# Shaping a minibinder against a polyketide cyclase

The binder covers a largely hydrophobic surface on a polyketide cyclase from Pseudomonadota. Helices there present phenylalanine, leucine and isoleucine side chains, while nearby loops mix aromatic and polar groups.

Target sequence: MVCFSLFAFTKSVIRQGLDIRYIRAESNFECSKDEILEIIRRPGNLEQFHPYCYSNIALKWPGDGSIDEITYLNGLKYTREFFNWNDDGYDLKIGARKRDTIVNWRVYEVDKRTVLSIQVNPKLPYKNAVISWFAWNLFIRKQLQKYLDNVMRGFEYFYEHRTQVKPNQFGKHSWYS

Starting minibinder, 67 residues: NHLSPIEQYNQALDDQIKDLEEFKADAKDQFQEYLDSGGSSPKTISVYEGLIKFAQDSIDENKRQKQ

Folding the sequences together gives this model.
């Protein structure tokens, strides 16, 4: 009998480096690259389009080494530390005490349209790689993707209507609302 | 060391139960450490609770399947 354990499979995936963990959302707009960059470069911009943002306060702004703070609707508070601030967007580290989840904001032109791409590369807090694998694949990836998709929907709404996105406009999120 | 097909089936289920008990214990320990440190993130709490429930449900199912 060939005994195949889910744990043995999971350990094999981890040993082979096949446990890649990120999420991404993309959208495109009939505008120049500079128009999208202008929005994401505003101090406090998350208040305009982020459906789970209660407040977004710039502590040091703009450019490389910028720092801001987001308070989510449920009171959770994260600090964002910005780097690689350039003509294509910026990167940031985000978290409460440990700011080791990396987010990449990219803006680039394709023909007469501009693409906004947001990628989240989470640092999971679990001390066991097998626990991390199950945490990601059973619970985190789907919830985090839902979160990011709604942030992008908020950006699309704000861009189209020039109107601030309302709290929970696309539904509540159990982790942020 | 020579097991019948039924005994081999039951042994495989017992081995999986042992792995799941260890997984559950580790997740519970880490969750308690998180709470003891003052952790309150709804995300972190919900994922620990989900992992522990997943492990327990899997243990229960393996026990149910034993012949």
């Amino acid at each position: 009998m060939v005994c195949f354990s889910l744990f043995a499979f999971t350990k094999s995936v981890i040993r082979q480096g096949l446990d890649i963990r990120y999420i991404r959302a993309e959208s495109n707009f009939e505008c120049s690259k500079d128009e999208i960059l202008e929005i994401i470069r505003r101090p406090g911009n998350l208040e305009q389009f982020h459906p789970y943002c209660y407040s977004n306060i710039a502590l040091k702004w703009p450019g490389d080494g910028s720092i801001d703070e987001i308070t989510y609707l449920n009171g959770l508070k994260y600090t964002r530390e910005f780097f690689n601030w350039n003509d294509d967007g910026y990167d940031l580290k985000i978290g409460a005490r440990k700011r080791d989840t990396i987010v990449n904001w990219r803006v680039y032109e394709v023909d007469k349209r501009t693409v906004l791409s947001i990628q989240v590369n989470p640092k999971l807090p679990y001390k066991n790689a097998v626990i991390s694998w199950f945490a990601w694949n059973l619970f985190i990836r789907k919830q985090l993707q839902k979160y990011l998709d709604n942030v992008m929907r908020g950006f699309e709404y704000f861009y189209e209507h020039r109107t601030q996105v309302k709290p929970n406009q696309f539904g509540k999120h159990s982790w942020y609302s | 060391n020579h097991l019948s097909p039924i005994e081999q089936y039951n042994q495989a289920l017992d081995d999986q139960i042992k792995d799941l008990e260890e997984f559950k214990a580790d997740a519970k320990d880490q969750f308690q450490e998180y709470l003891d440190s003052g952790g309150s993130s709804p995300k972190t709490i919900s994922v620990y609770e989900g992992l522990i429930k997943f492990a327990q449900d899997s243990i229960d199912e393996n026990k149910r399947q034993k012949q």

All structures and binding changes described here are computational predictions, not laboratory observations. Each design makes substitutions in the current lead, the best binder so far, and is compared with it.

## The target's central loop and adjoining helix

Binder Y48, on helix 2, rests against target Y126. What does Y48R do?

The design is predicted to bind far worse, and the starting sequence remains the lead. No reliable bound arrangement emerges. A flexible, charged arginine is probably a poor replacement for a ring lying against another ring.

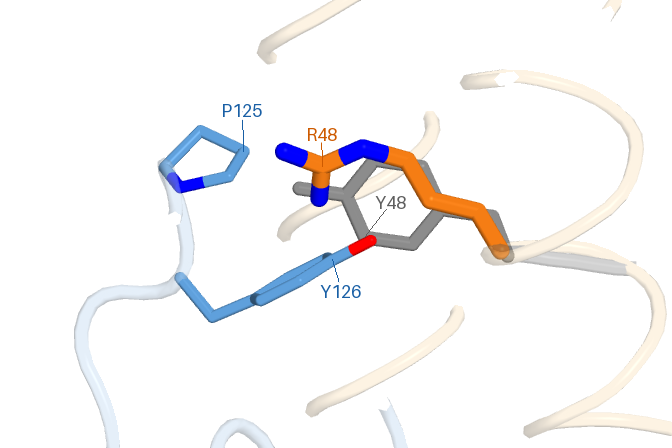
Y48R overlaid on the earlier pose near target P125 and Y126, with the old side chain gray, the new one orange and target residues blue. In every panel, a dashed line is a polar contact in that particular model; the text counts only contacts that most of the models share.

Binder P42 only grazes target N74, S174 and W175. What if P42L/Y48I changes both this proline and the tyrosine beside target Y126?

The pair is inferior by the score and is dropped. Binder I48 still meets target Y126, but L42 finds no stable partner. Binder Q30 and T44 gain packing, while hydrogen bonds from D26 to target N128 and from S46 to target W175 disappear. Either substitution could be responsible.

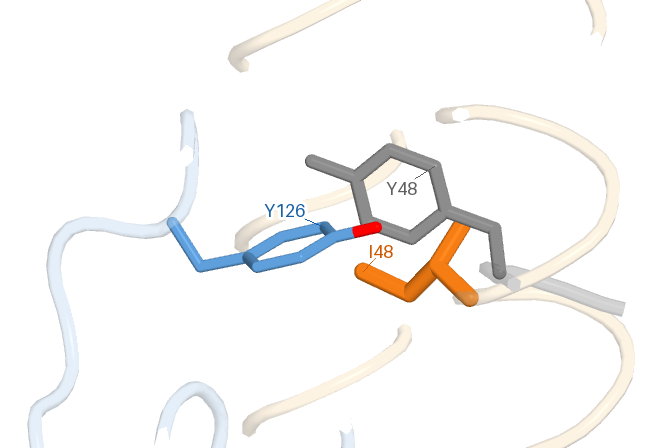
Y48I beside target Y126.

Binder D19 touches target F7, and binder L51 nestles among target F134, A135 and F139. How does D19E/L51P fare?

The modelled interface deteriorates sharply, and the lead stands. The binder cannot be placed with confidence. Proline lacks the backbone NH that a helix uses for hydrogen bonding, making it the likelier cause, although D19E is not tested separately.

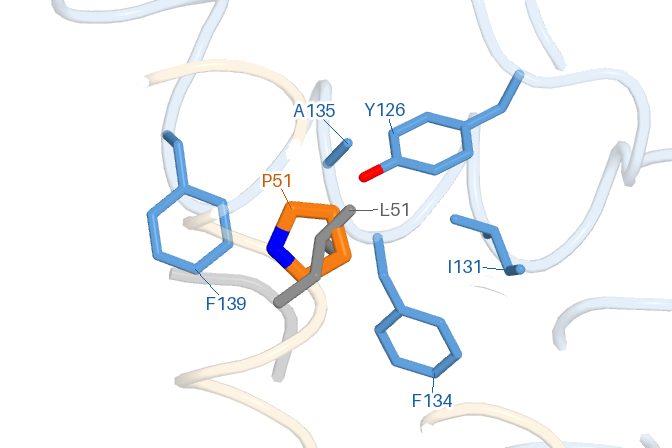
L51P among target Y126, I131, F134, A135 and F139.

On helix 1, binder Q30 lies against target K127 and hydrogen-bonds to its backbone. What follows from Q30E?

This design is predicted to bind far better and becomes the current lead. E30 hydrogen-bonds to the backbone of target K127 and N128 and packs against Y126, K127 and I131. A carboxylate accepts hydrogen bonds through both oxygens, which plausibly suits the loop's backbone NH groups. The gain comes even though binder D26 loses its contacts with target N128 and I131, and binder S46 its bond to target W175.

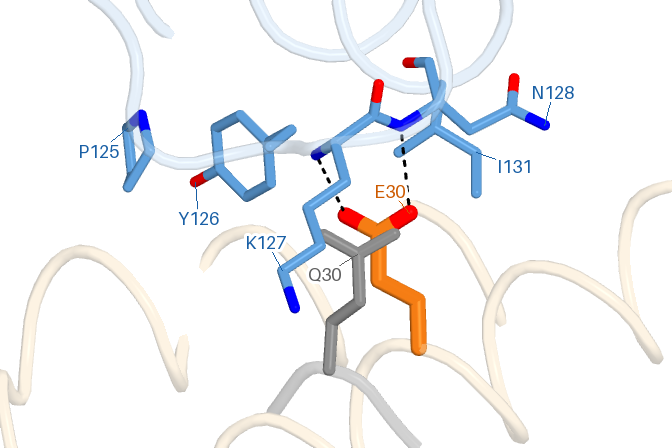
Q30E with target P125, Y126, K127, N128 and I131.

## The phenylalanine-rich face

Binder Q16 leans on target F4, while L51 sits against target F134, A135 and F139. With E30 carried forward, what does Q16D/L51R bring?

It is far inferior by the score and is set aside. The model finds no convincing complex. Both substitutions put charge against nonpolar surface, where shedding water is costly, so either may contribute.

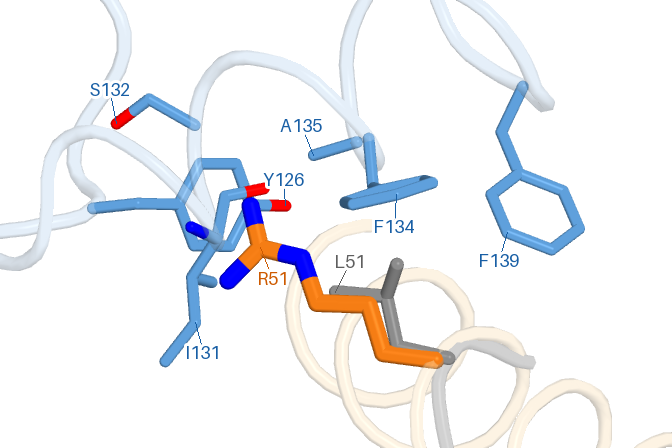
L51R overlaid on the earlier pose among target Y126, I131, S132, F134, A135 and F139.

What happens when L51H alone replaces the leucine facing target F134, A135 and F139?

Predicted binding is far worse, so leucine stays. The binder again has no dependable placement, and this time position 51 alone accounts for it. The patch appears to favor a nonpolar, helix-friendly side chain over a polar ring, which also fits the proline and arginine designs.

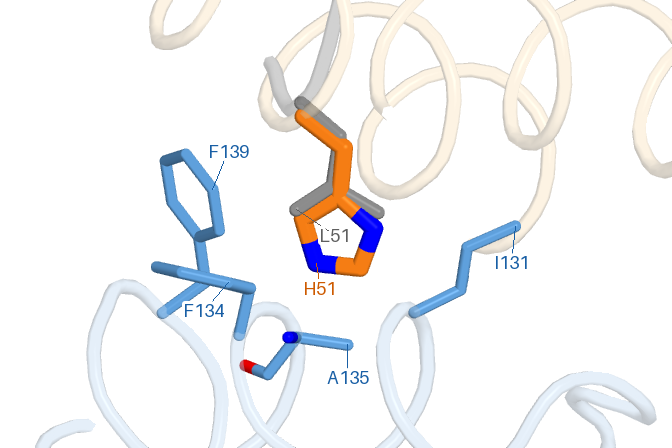
L51H overlaid on the earlier pose near target I131, F134, A135 and F139.

Binder L20 contacts target F7. Does L20I make a difference?

The modelled interface is essentially unchanged, and the lead keeps L20. Isoleucine still reaches target F7, though binder D19 no longer does. This contact seems to accept either shape of hydrophobic side chain.

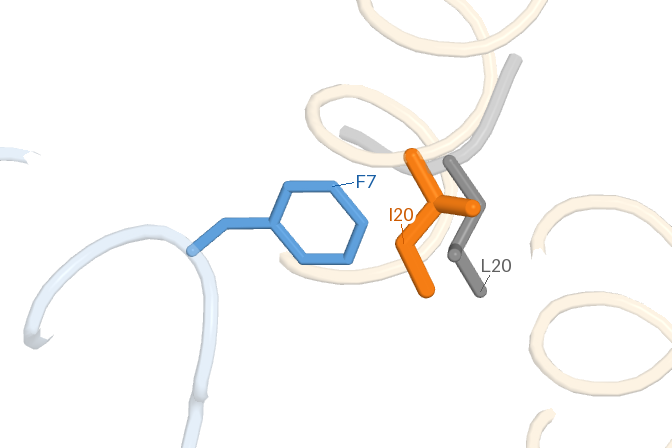
L20I beside target F7.

## Where the target's loop and helix meet

Binder V47 fits among target Y126, A135 and F139. How does V47W perform there?

The design is predicted to bind much worse and is not kept. Its bound position is uncertain, leaving no contacts to interpret. Tryptophan is probably too bulky for the space that valine occupies.

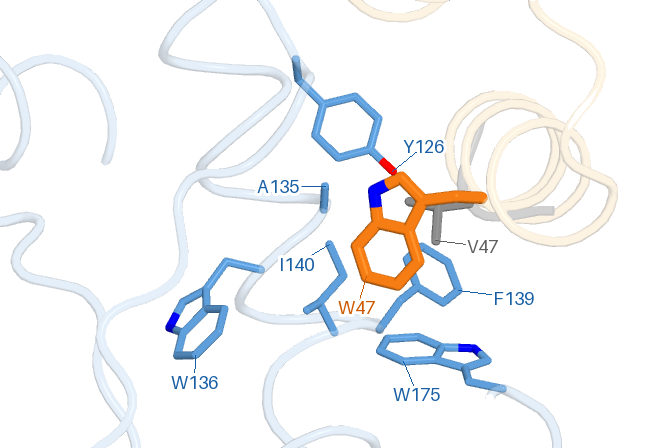
V47W overlaid on the earlier pose among target Y126, A135, W136, F139, I140 and W175.

Binder E30 bonds to the backbone of target K127 and N128 and also touches Y126 and I131. What is the effect of E30S?

The modelled interface deteriorates greatly, so glutamate remains. No well-defined complex is predicted. Serine can form hydrogen bonds, but it is uncharged and presumably too short to reach the loop.

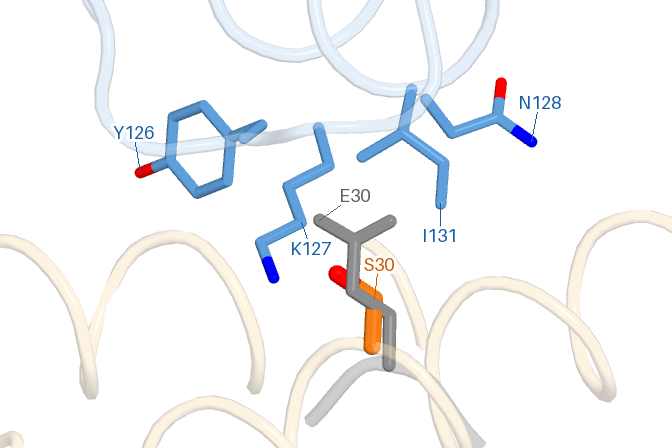
E30S near target Y126, K127, N128 and I131.

Binder G50 makes only glancing contact with target F139. What comes of G50Y?

By the score it is far inferior, and glycine is retained. Y50 packs against target L138 and F139, while binder L51 loses touch with F139. The added ring may disturb packing that is worth more than its own.

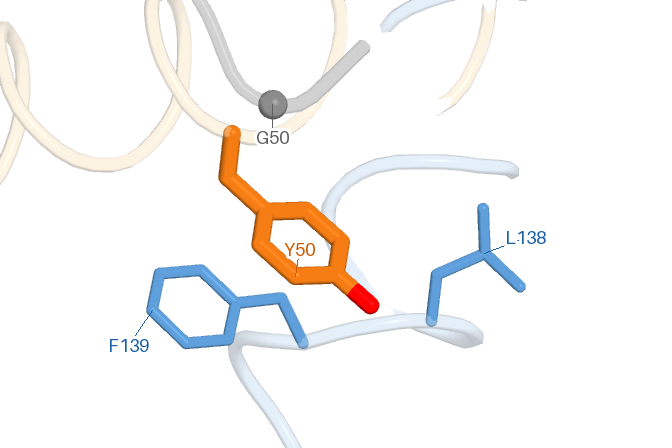
G50Y beside target L138 and F139.

## Around the edges of the site

Binder K43 lies against target W175, and binder E30 holds the target loop at K127 and N128. How does E30H/K43Y compare?

It is predicted to bind far worse, and neither substitution is kept. The model cannot settle on a binding mode. Given the serine result, losing the carboxylate is a plausible cause, but the tyrosine's share is unknown.

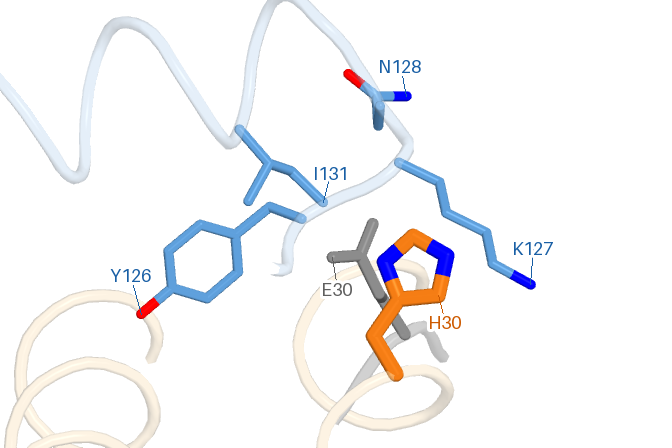
E30H near target Y126, K127, N128 and I131.

Binder Q16 touches target F4, and binder G50 skims target F139. What does Q16R/G50N do?

The modelled interface deteriorates, leaving the lead as it is. R16 keeps the contact with target F4, and N50 meets target F139, which binder V47 now loses. As with G50Y, a side chain at position 50 may crowd a neighbor off that ring, though R16 could also matter.

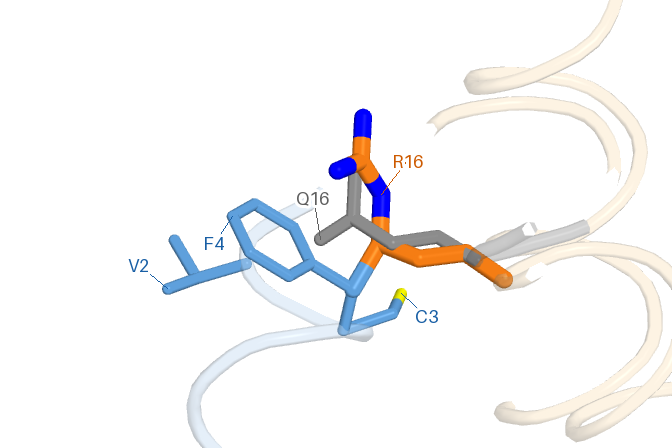
Q16R with target V2, C3 and F4.

What if K43I, on its own, replaces the binder lysine that rests on target W175?

The design is superior by the score and takes over as the current lead. I43 keeps the contact with target W175, and binder T44 gains one with target P125. An uncharged, branched side chain probably suits the broad indole ring better than a flexible lysine does.

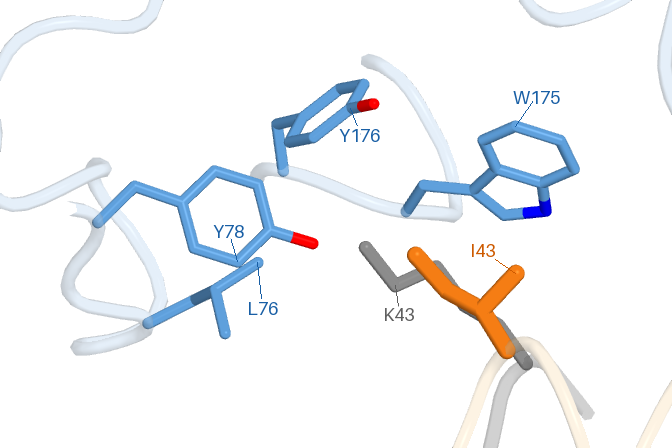
K43I among target L76, Y78, W175 and Y176.

In this lead, binder P42 has no lasting target contact, while F54 lies on target F134 and L138. Where does P42Y/F54W leave the design?

The modelled interface improves, and both substitutions join E30 and I43 in the lead. Y42 hydrogen-bonds to target N74 and to the backbone of target W175, against which it also packs. W54 keeps the phenylalanine's partners and extends to target L6. Both larger rings seem to reach additional surface, so neither can take sole credit.

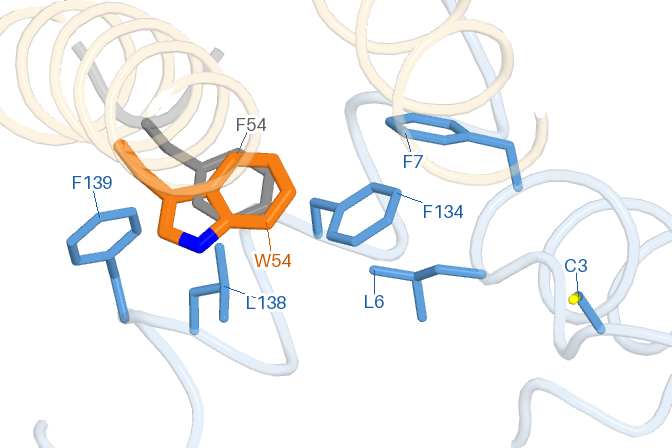
F54W among target C3, L6, F7, F134, L138 and F139.

## Binder helix 2 against target Y126

Binder Y48 still sits against target Y126. What is the result of Y48H?

This design is predicted to bind worse, so tyrosine stays. H48 preserves the contact, binder L51 gains one with target Y126, and binder E33 forms a salt bridge with target K127. However, binder T44 loses target P125 and Y126. Tyrosine's larger ring may support this loop better than histidine, isoleucine or arginine can.

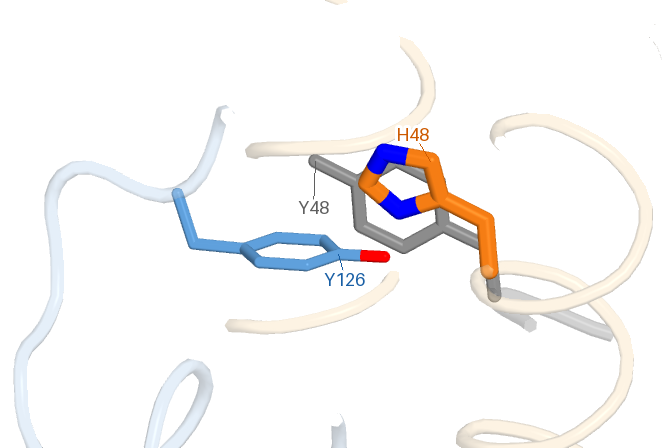
Y48H beside target Y126.

Binder V47 now contacts target Y126, A135, F139 and I140. How does V47A turn out?

It is far inferior by the score, and valine is kept. A47 reaches only target I140. Binder Y42 loses its hydrogen bonds, although the backbone of binder T44 gains one to target Y126. Alanine likely leaves a cavity; together with V47W, this suggests a space of quite specific size.

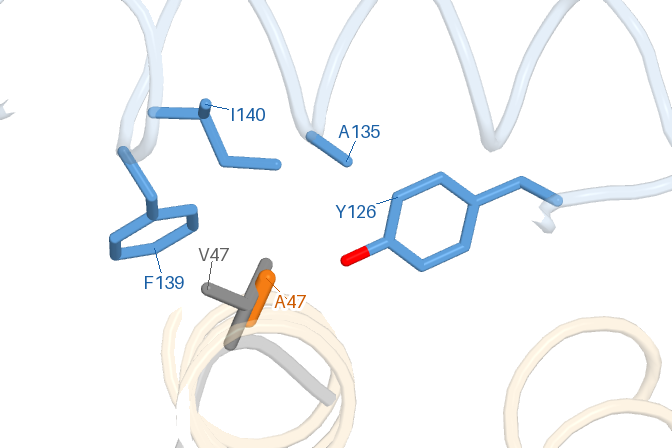
V47A among target Y126, A135, F139 and I140.

## The whole interface

The best design carries Q30E/P42Y/K43I/F54W. It is predicted to bind far better than the start, with a confidently modelled interface.

Final sequence: NHLSPIEQYNQALDDQIKDLEEFKADAKDEFQEYLDSGGSSYITISVYEGLIKWAQDSIDENKRQKQ

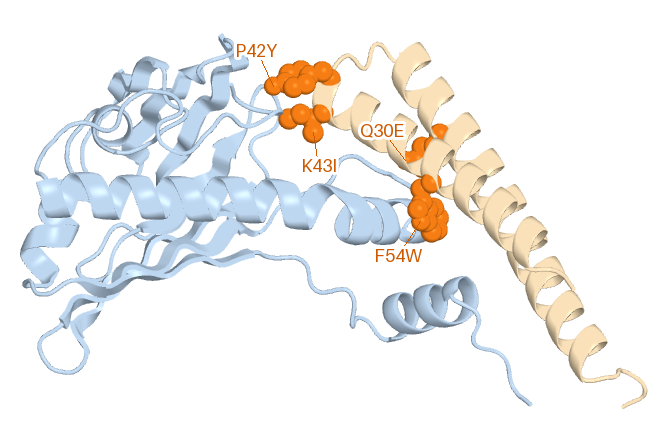
The final complex, with the target pale blue, the binder pale orange and side chains that differ from the start as orange spheres.

The predictions favor a closely fitted hydrophobic center: valine at binder position 47 and leucine at 51 against target A135 and F139, with tyrosine at 48 on target Y126. On helix 1, they favor glutamate at 30 to engage the backbone of target K127 and N128. Leucine or isoleucine serves at 20 against target F7, and binder F23 packs broadly nearby, though it is never varied.

At the edges, the model prefers isoleucine at binder position 43 on target W175, and tyrosine at 42 paired with tryptophan at 54. It disfavors polar or charged residues and proline at 51, much larger or smaller residues at 47, and losing the carboxylate at 30. Position 50 appears best left as glycine, since the side chains tried there gain contact with target F139 while a neighbor loses it.